Minibinder edits against a Thalassospira phosphatase domain

This site asks a small helical protein to cover nonpolar side chains while accommodating the acidic and basic groups around them. The target is a tyrosine specific protein phosphatases domain-containing protein from Thalassospira. All structures and binding outcomes here are computational predictions, with nothing measured.

Target sequence: MYIRAILPVTNGQKTGIIQMAVPGYDVDECGHLTMDFGRCQAALAELKRLHVRHYVCLTTLSEIGPEETGDIRDLVTRQGIKSHHLPIEDYAKPDGNFLSAWRKVSPQLQACLDAGDGVALQCLAGYGRSGTVAALLLIERGMAPDIAIETVKRISGESIESSVQLDFLLSRSAL

Starting binder, 66 residues: MTEKEFRRAMRLFIANLLGLVGSADPAVREEARRLHRIFSDPDREITPEEWQEARRFVRENRDRLR

Predicted complex (target, then binder):
């Protein structure tokens, strides 16, 4: 299973903000990343079951090549899920390019969450960048930054992996 | 295989072990904790036998969800 955490935004909700690893990838006996298309499809079908309407891809094209990124996007779209590609470098904070695109994407994600539907945040491992953006969404919903960080870490203790990601979140406000 | 590719693969593998710590099966949780501790320790040398054992464990328990 590639889902690392599900953070409900209202009481009793069975979906919400979803942190996940890159779907369908495995490590072969030689230590190489290999893509299993059937497992990728199964993981994305589970997002459909969880009422996910938006999928945010945070991996860079140097991590997951352009062809494979496109294949995942196509599978996401076939599930009726809207795909967004907002890359963040591994262990880094969101940069100016991310924040510029985020202004257009975040309101769609918030409307989705308000409707009781799910938002998937995908990075490589499903903890650092996905956890950082999960906390960002909570802050933008009005949660104090330290509480948002604590909330994400309580559900998934390995989330938000670097000091620069924590510092980014601590500097944010509910805008 | 480059060093960057290896680190990326190991990062995902360690994350998969950590994901299994959340399993509903207590035996799977316990084994996942054990293996995660071994593989996430920067001072621990991983033997080929440990690698094969951990890979088999991840494959077997990921498939249980289908």
């Amino acid at each position: 299973m590639y889902i690392r955490a599900i953070l409900p935004v209202t009481n009793g909700q069975k979906t919400g903000i979803i942190q996940m690893a890159v779907p369908g990838y495995d490590v072969d006996e030689c230590g190489h990343l290999t893509m299993d298309f059937g497992r990728c499809q199964a993981a994305l079908a589970e997002l459909k079951r969880l009422h996910v309407r938006h999928y945010v891809c945070l991996t860079t094209l140097s991590e997951i090549g352009p062809e494979e990124t496109g294949d995942i996007r196509d599978l996401v779209t076939r599930q009726g899920i809207k795909s967004h590609h907002l890359p963040i470098e591994d262990y880094a904070k969101p940069d100016g390019n991310f924040l510029s695109a985020w202004r257009k994407v975040s309101p769609q994600l918030q409307a989705c969450l308000d409707a009781g539907d799910g938002v998937a945040l995908q990075c490589l491992a499903g903890y650092g960048r996905s956890g950082t953006v999960a906390a960002l969404l909570l802050i933008e919903r009005g949660m104090a930054p330290d509480i948002a960080i604590e909330t994400v870490k309580r559900i998934s203790g390995e989330s938000i992996e670097s000091s620069v990601q924590l510092d980014f979140l601590l500097s944010r406000s509910a805008l | 295989m480059t060093e960057k590719e290896f680190r990326r693969a190991m990062r995902l593998f360690i994350a998969n072990l950590l994901g299994l710590v959340g399993s509903a099966d207590p035996a799977v949780r316990e084994e996942a904790r054990r293996l995660h501790r071994i593989f996430s320790d920067p001072d621990r040398e991983i033997t080929p036998e440990e690698w094969q054992e951990a890979r088999r464990f991840v494959r077997e328990n990921r498939d249980r969800l289908r």

The binder's first helix lies along target V27, L33, L124, A125 and Y127. Its third helix meets target V27 through E29, and its tail reaches target M1, D26 and R39. Edits always name binder residues. Each variant is built on and compared with the reference, the best design so far.

M1P is predicted to bind better. At the binder's N-terminus, methionine rests against target G31 and H32. Proline keeps only H32, while binder F6 picks up G31. A more rigid terminus may help seat the first helix. This variant becomes the reference.

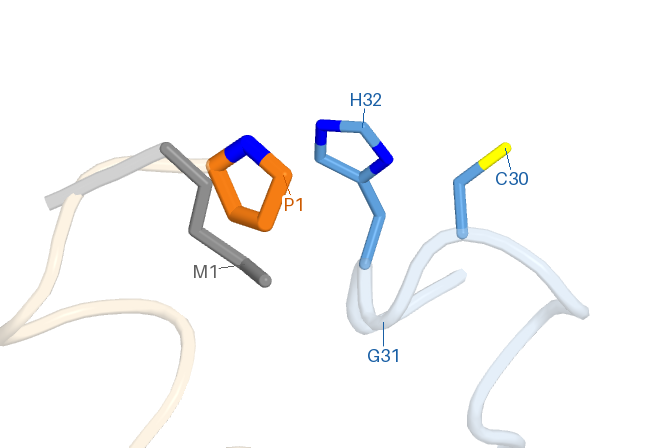
M1P near target C30, G31 and H32, with the old side chain gray, the new one orange and target residues blue. Only one of the repeated predictions is pictured each time, with dashes for its possible hydrogen bonds; the text goes by what most predictions agree on, which may be fewer bonds.

F13M/L18I/R62K/L65F is predicted to bind much worse. In the first helix, position 13 loses target V27, while I18 retains target Y127 and E158. In the tail, K62 keeps the salt bridge to target D26 and F65 leans on target M1. Lost nonpolar packing on V27 is one possible cause among these edits.

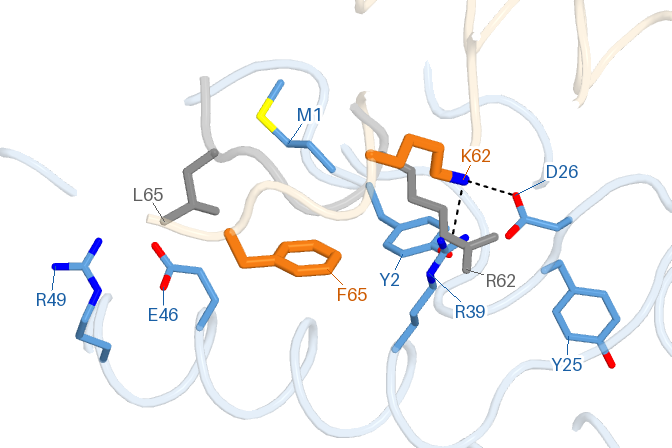
R62K and L65F with target residues including M1, Y2, D26 and R39.

F6L/A9K/R55Y/D63N is predicted to destabilize the complex greatly. L6 leaves target G31, and K9 trades target L33 for G31. Y55 gives up a hydrogen bond to the target V27 backbone, and N63 turns a salt bridge with target R39 into a hydrogen bond. Binder L12 also loses L33, suggesting that lysine disturbs this patch, though no edit is isolated.

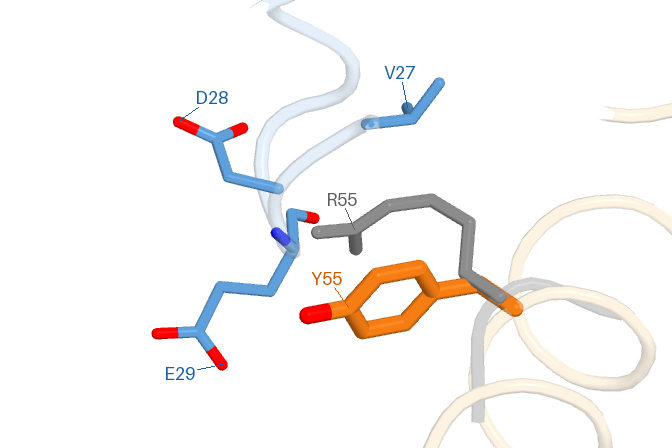
R55Y beside target V27, D28 and E29.

R62Q is predicted to be neutral. Arginine pairs with target D26 but also lies near positively charged target R39. Glutamine sheds both interactions, touches target Y2 and hydrogen-bonds to target M1 through the backbone. The losses and gains may cancel.

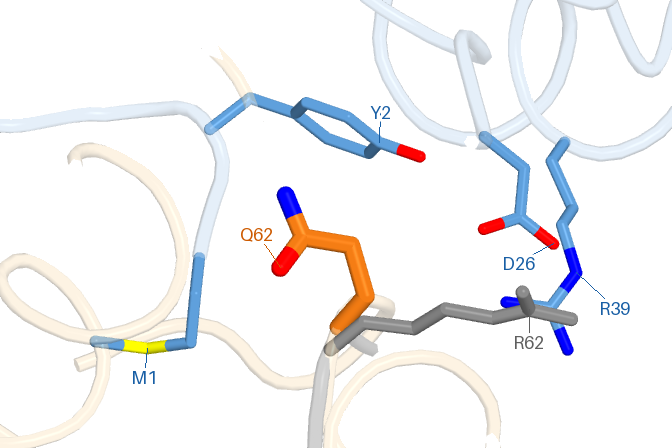
R62Q among target M1, Y2, D26 and R39.

P1M/F13Q is expected to be a much weaker binder. Methionine returns to target G31, which binder F6 loses, and Q13 only grazes target V27. Besides undoing the proline gain, the variant puts a polar amide by a nonpolar side chain, which probably adds to the cost.

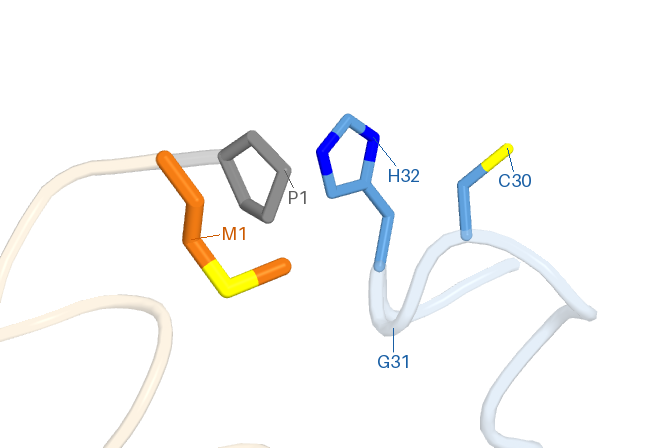
P1M next to target C30, G31 and H32.

F6Y/A9G/R11Q/G19R is predicted to be strongly deleterious. The complex cannot be placed reliably, so the new contacts are unknown. Glutamine cannot reproduce the salt bridges from R11 to target D90 and E161, and glycine removes the methyl that meets target V27 and L33. Either could matter, as could the other edits.

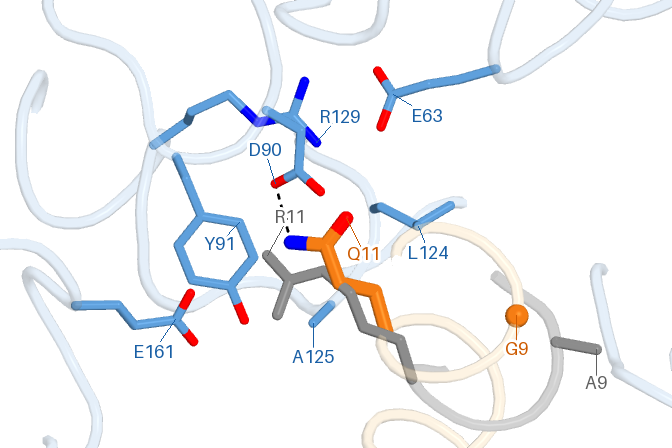
R11Q and A9G with target residues including D90, Y91, L124 and E161.

A15L/R62N is predicted to bind far worse. L15 still touches target A125 and Y127, but binder L12 shifts from target Y25 to A125. N62 makes much the same contacts as the tolerated glutamine, so crowding by leucine is the likelier, though unproven, explanation.

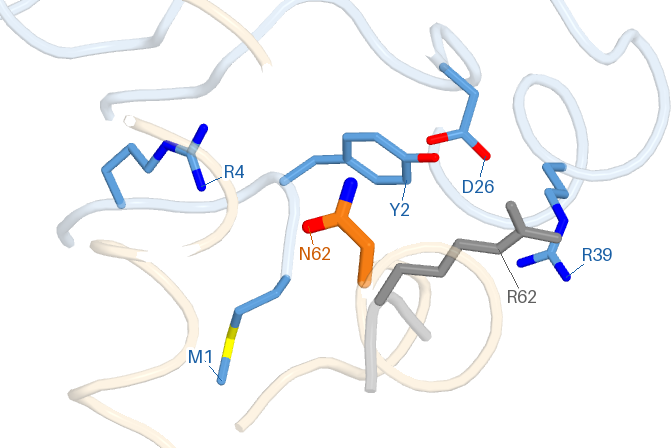
R62N near target M1, Y2, D26 and R39.

R8E/R55F is predicted to destabilize the complex severely. No trustworthy binding arrangement emerges. R8 lies against target L33, E63 and L124, so glutamate there could be repelled by E63. The effect of replacing R55, beside target D28 and E29, cannot be separated from this.

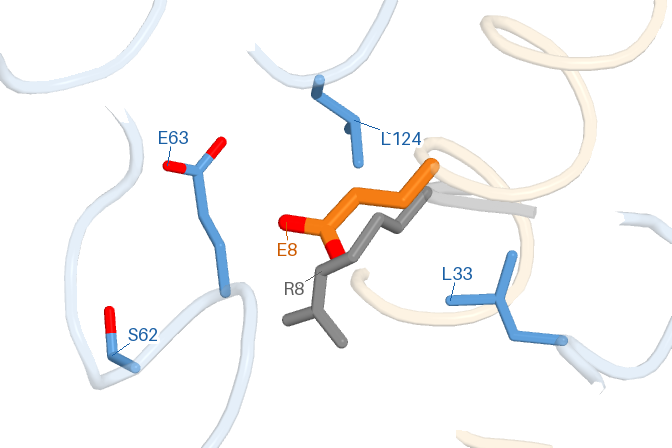
R8E with target L33, S62, E63 and L124.

A15G is predicted to leave binding about the same. Alanine's contacts with target A125 and Y127 give way to a backbone hydrogen bond with target R4. The methyl appears dispensable, and alanine stays in the reference.

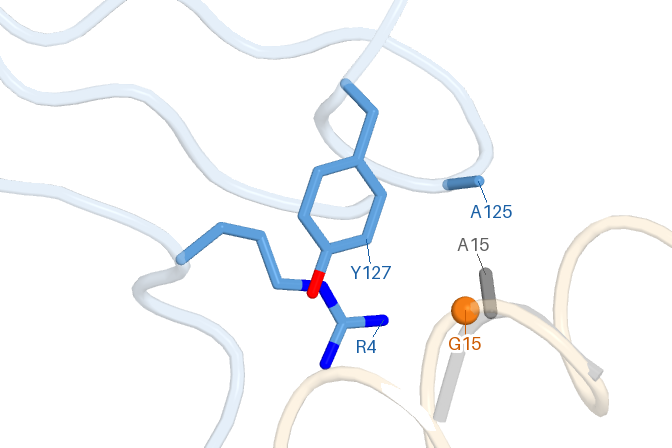
A15G beside target R4, A125 and Y127.

F6L/R62E is expected to be a weaker binder. L6 holds on to target G31, while E62 switches its salt bridge from target D26 to R39. Acid near D26 or a smaller side chain at position 6 may be costly, but the contacts do not settle the cause.

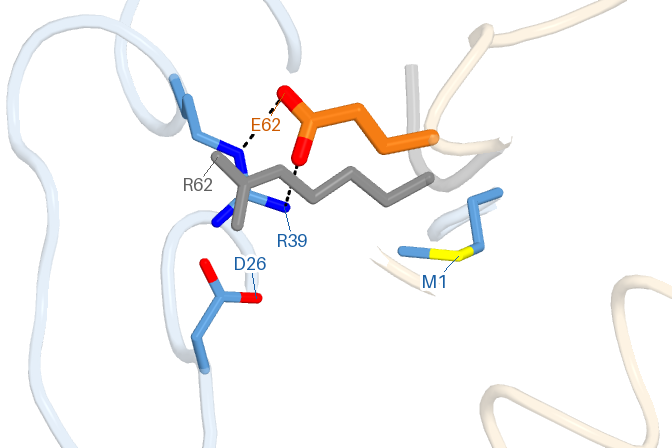
R62E with target M1, D26 and R39.

M10R/R11K/R55A/L65M is predicted to stabilize the complex. K11 keeps the salt bridges to target D90 and E161, loses the hydrogen bond to target Y91 and moves from target L124 to A125. A55 retains only target E29. Position 10 remains off the interface, and position 65 still just brushes target M1. Binder F6 and A9 gain target H32, and L12 gains target D26. The helices may settle more favorably, but no single edit can be credited. All four enter the reference.

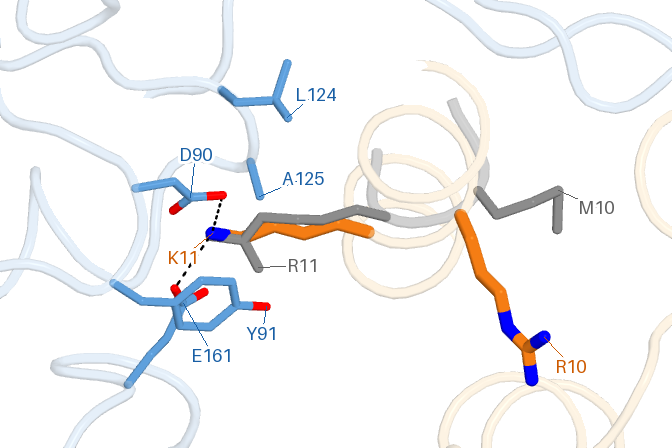
R11K and M10R with target D90, Y91, L124, A125 and E161.

F13L/Q52K is predicted to make little difference. Leucine touches target V27 more lightly than phenylalanine does. In the third helix, K52 preserves the hydrogen bond to target E29, as expected for a bond between backbones. Neither edit is kept from this variant.

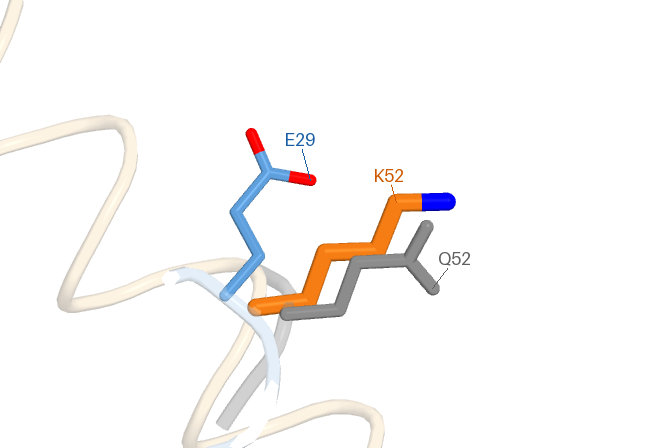
Q52K beside target E29.

A9D is predicted to bind much worse. Alanine fits against target V27, H32 and L33. Aspartate keeps only L33, hydrogen-bonding to its backbone, while binder L12 loses L33 and F6 loses H32. Burying a carboxylate in this snug, largely nonpolar spot probably costs more than the bond returns.

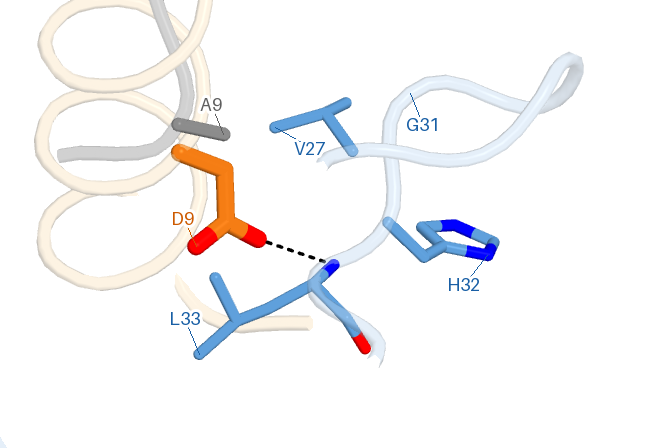
A9D among target V27, G31, H32 and L33.

L18F/R56K is predicted to be neutral. F18 keeps target Y127 and E158 and adds G157, while position 56 loses its salt bridge to target E29. The changes may offset each other, or both may matter little.

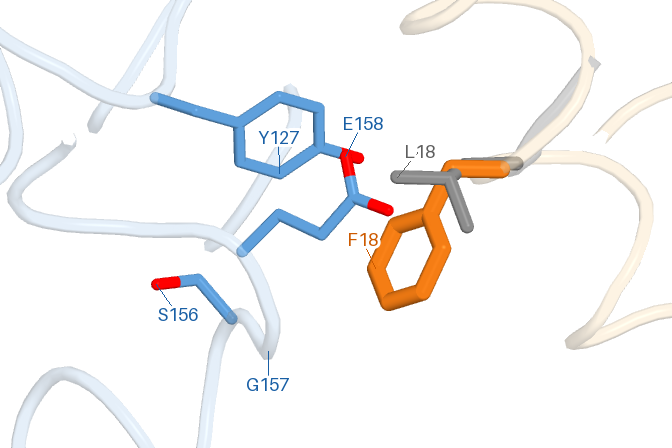
L18F near target Y127, S156, G157 and E158.

A9P/R59M is predicted to be deleterious. P9 retains only target L33, and binder P1 and F6 both lose target H32. Proline may distort the first helix, but M59 also forfeits a salt bridge to target E29, so the cause is uncertain.

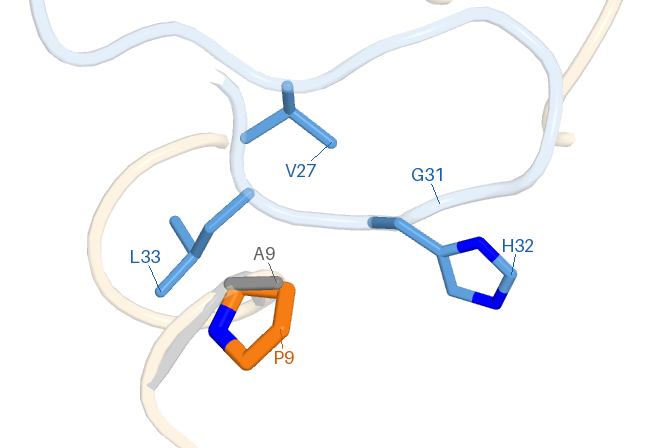
A9P with target V27, G31, H32 and L33.

F13L/R59E is expected to be a stronger binder. L13 maintains contact with target V27. In the third helix, position 59 exchanges a salt bridge with target E29 for one with target R39, while binder R56 lies against E29. Since F13L was part of a neutral variant earlier, the charge reversal is the likelier source of the gain. Both edits join the reference.

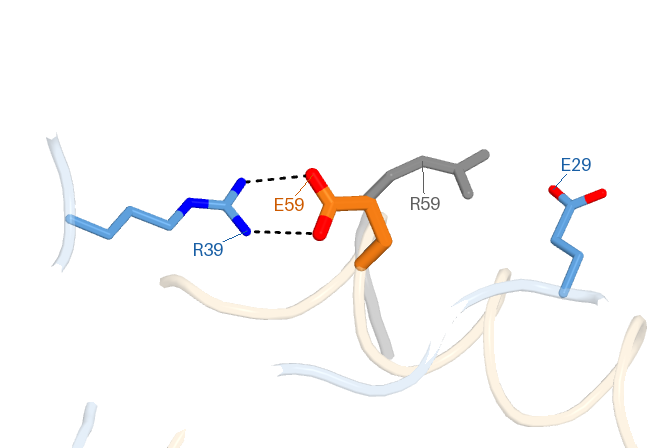
R59E with target E29 and R39.

R62I is predicted to be strongly deleterious. Isoleucine touches only target R39, losing target M1, the hydrogen bond to Y2 and the salt bridge to D26. Binder E59 now sits near the like charge of D26, and binder F6 loses target G31 and H32. Glutamine was tolerated before E59 was present, so the cost may reflect lost polarity, an uncompensated acid, or both.

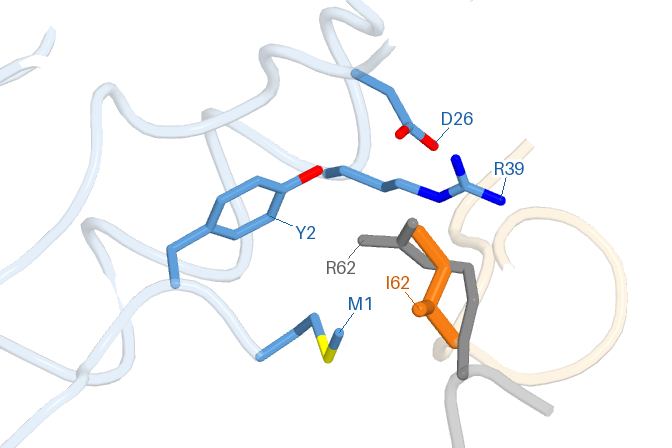
R62I among target M1, Y2, D26 and R39.

The best design carries M1P/M10R/R11K/F13L/R55A/R59E/L65M. It is predicted to bind far better than the starting binder, with a confidently modelled interface.

Final binder: PTEKEFRRARKLLIANLLGLVGSADPAVREEARRLHRIFSDPDREITPEEWQEAARFVEENRDRMR

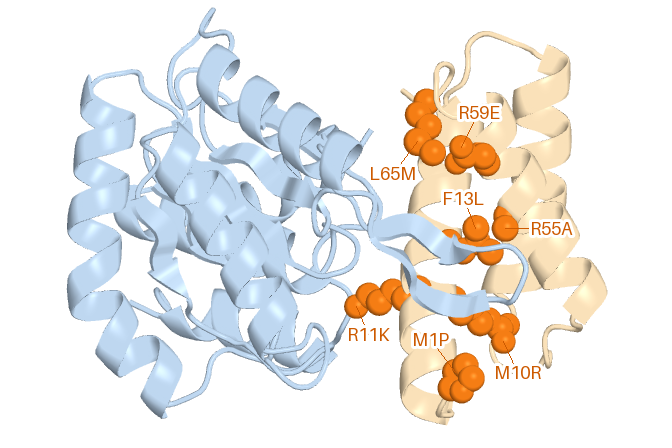
The whole final complex, with the target pale blue, the binder pale orange and side chains that differ from the start as orange spheres.

The predictions favor a first helix that fits closely over target V27 and L33, with alanine at binder position 9 and nonpolar side chains at 12 and 13. Proline at 1 and phenylalanine at 6 cover target H32 and its neighbor G31. Positive charge appears to suit position 8, by target E63, and position 11, by target D90 and E161. Position 15 accepts alanine or glycine, and a large nonpolar residue at 18 lies on target Y127.

On the other side, binder W51 covers target V27, C30 and G31. The favored charge pattern pairs binder R56 with target E29, binder E59 with target R39, and binder R62 with target D26. The clearest things to avoid are aspartate at 9 and isoleucine at 62 alongside E59. Combined edits also argue, less firmly, against acid at 8, loss of charge at 11, a polar residue at 13 and bulk at 15.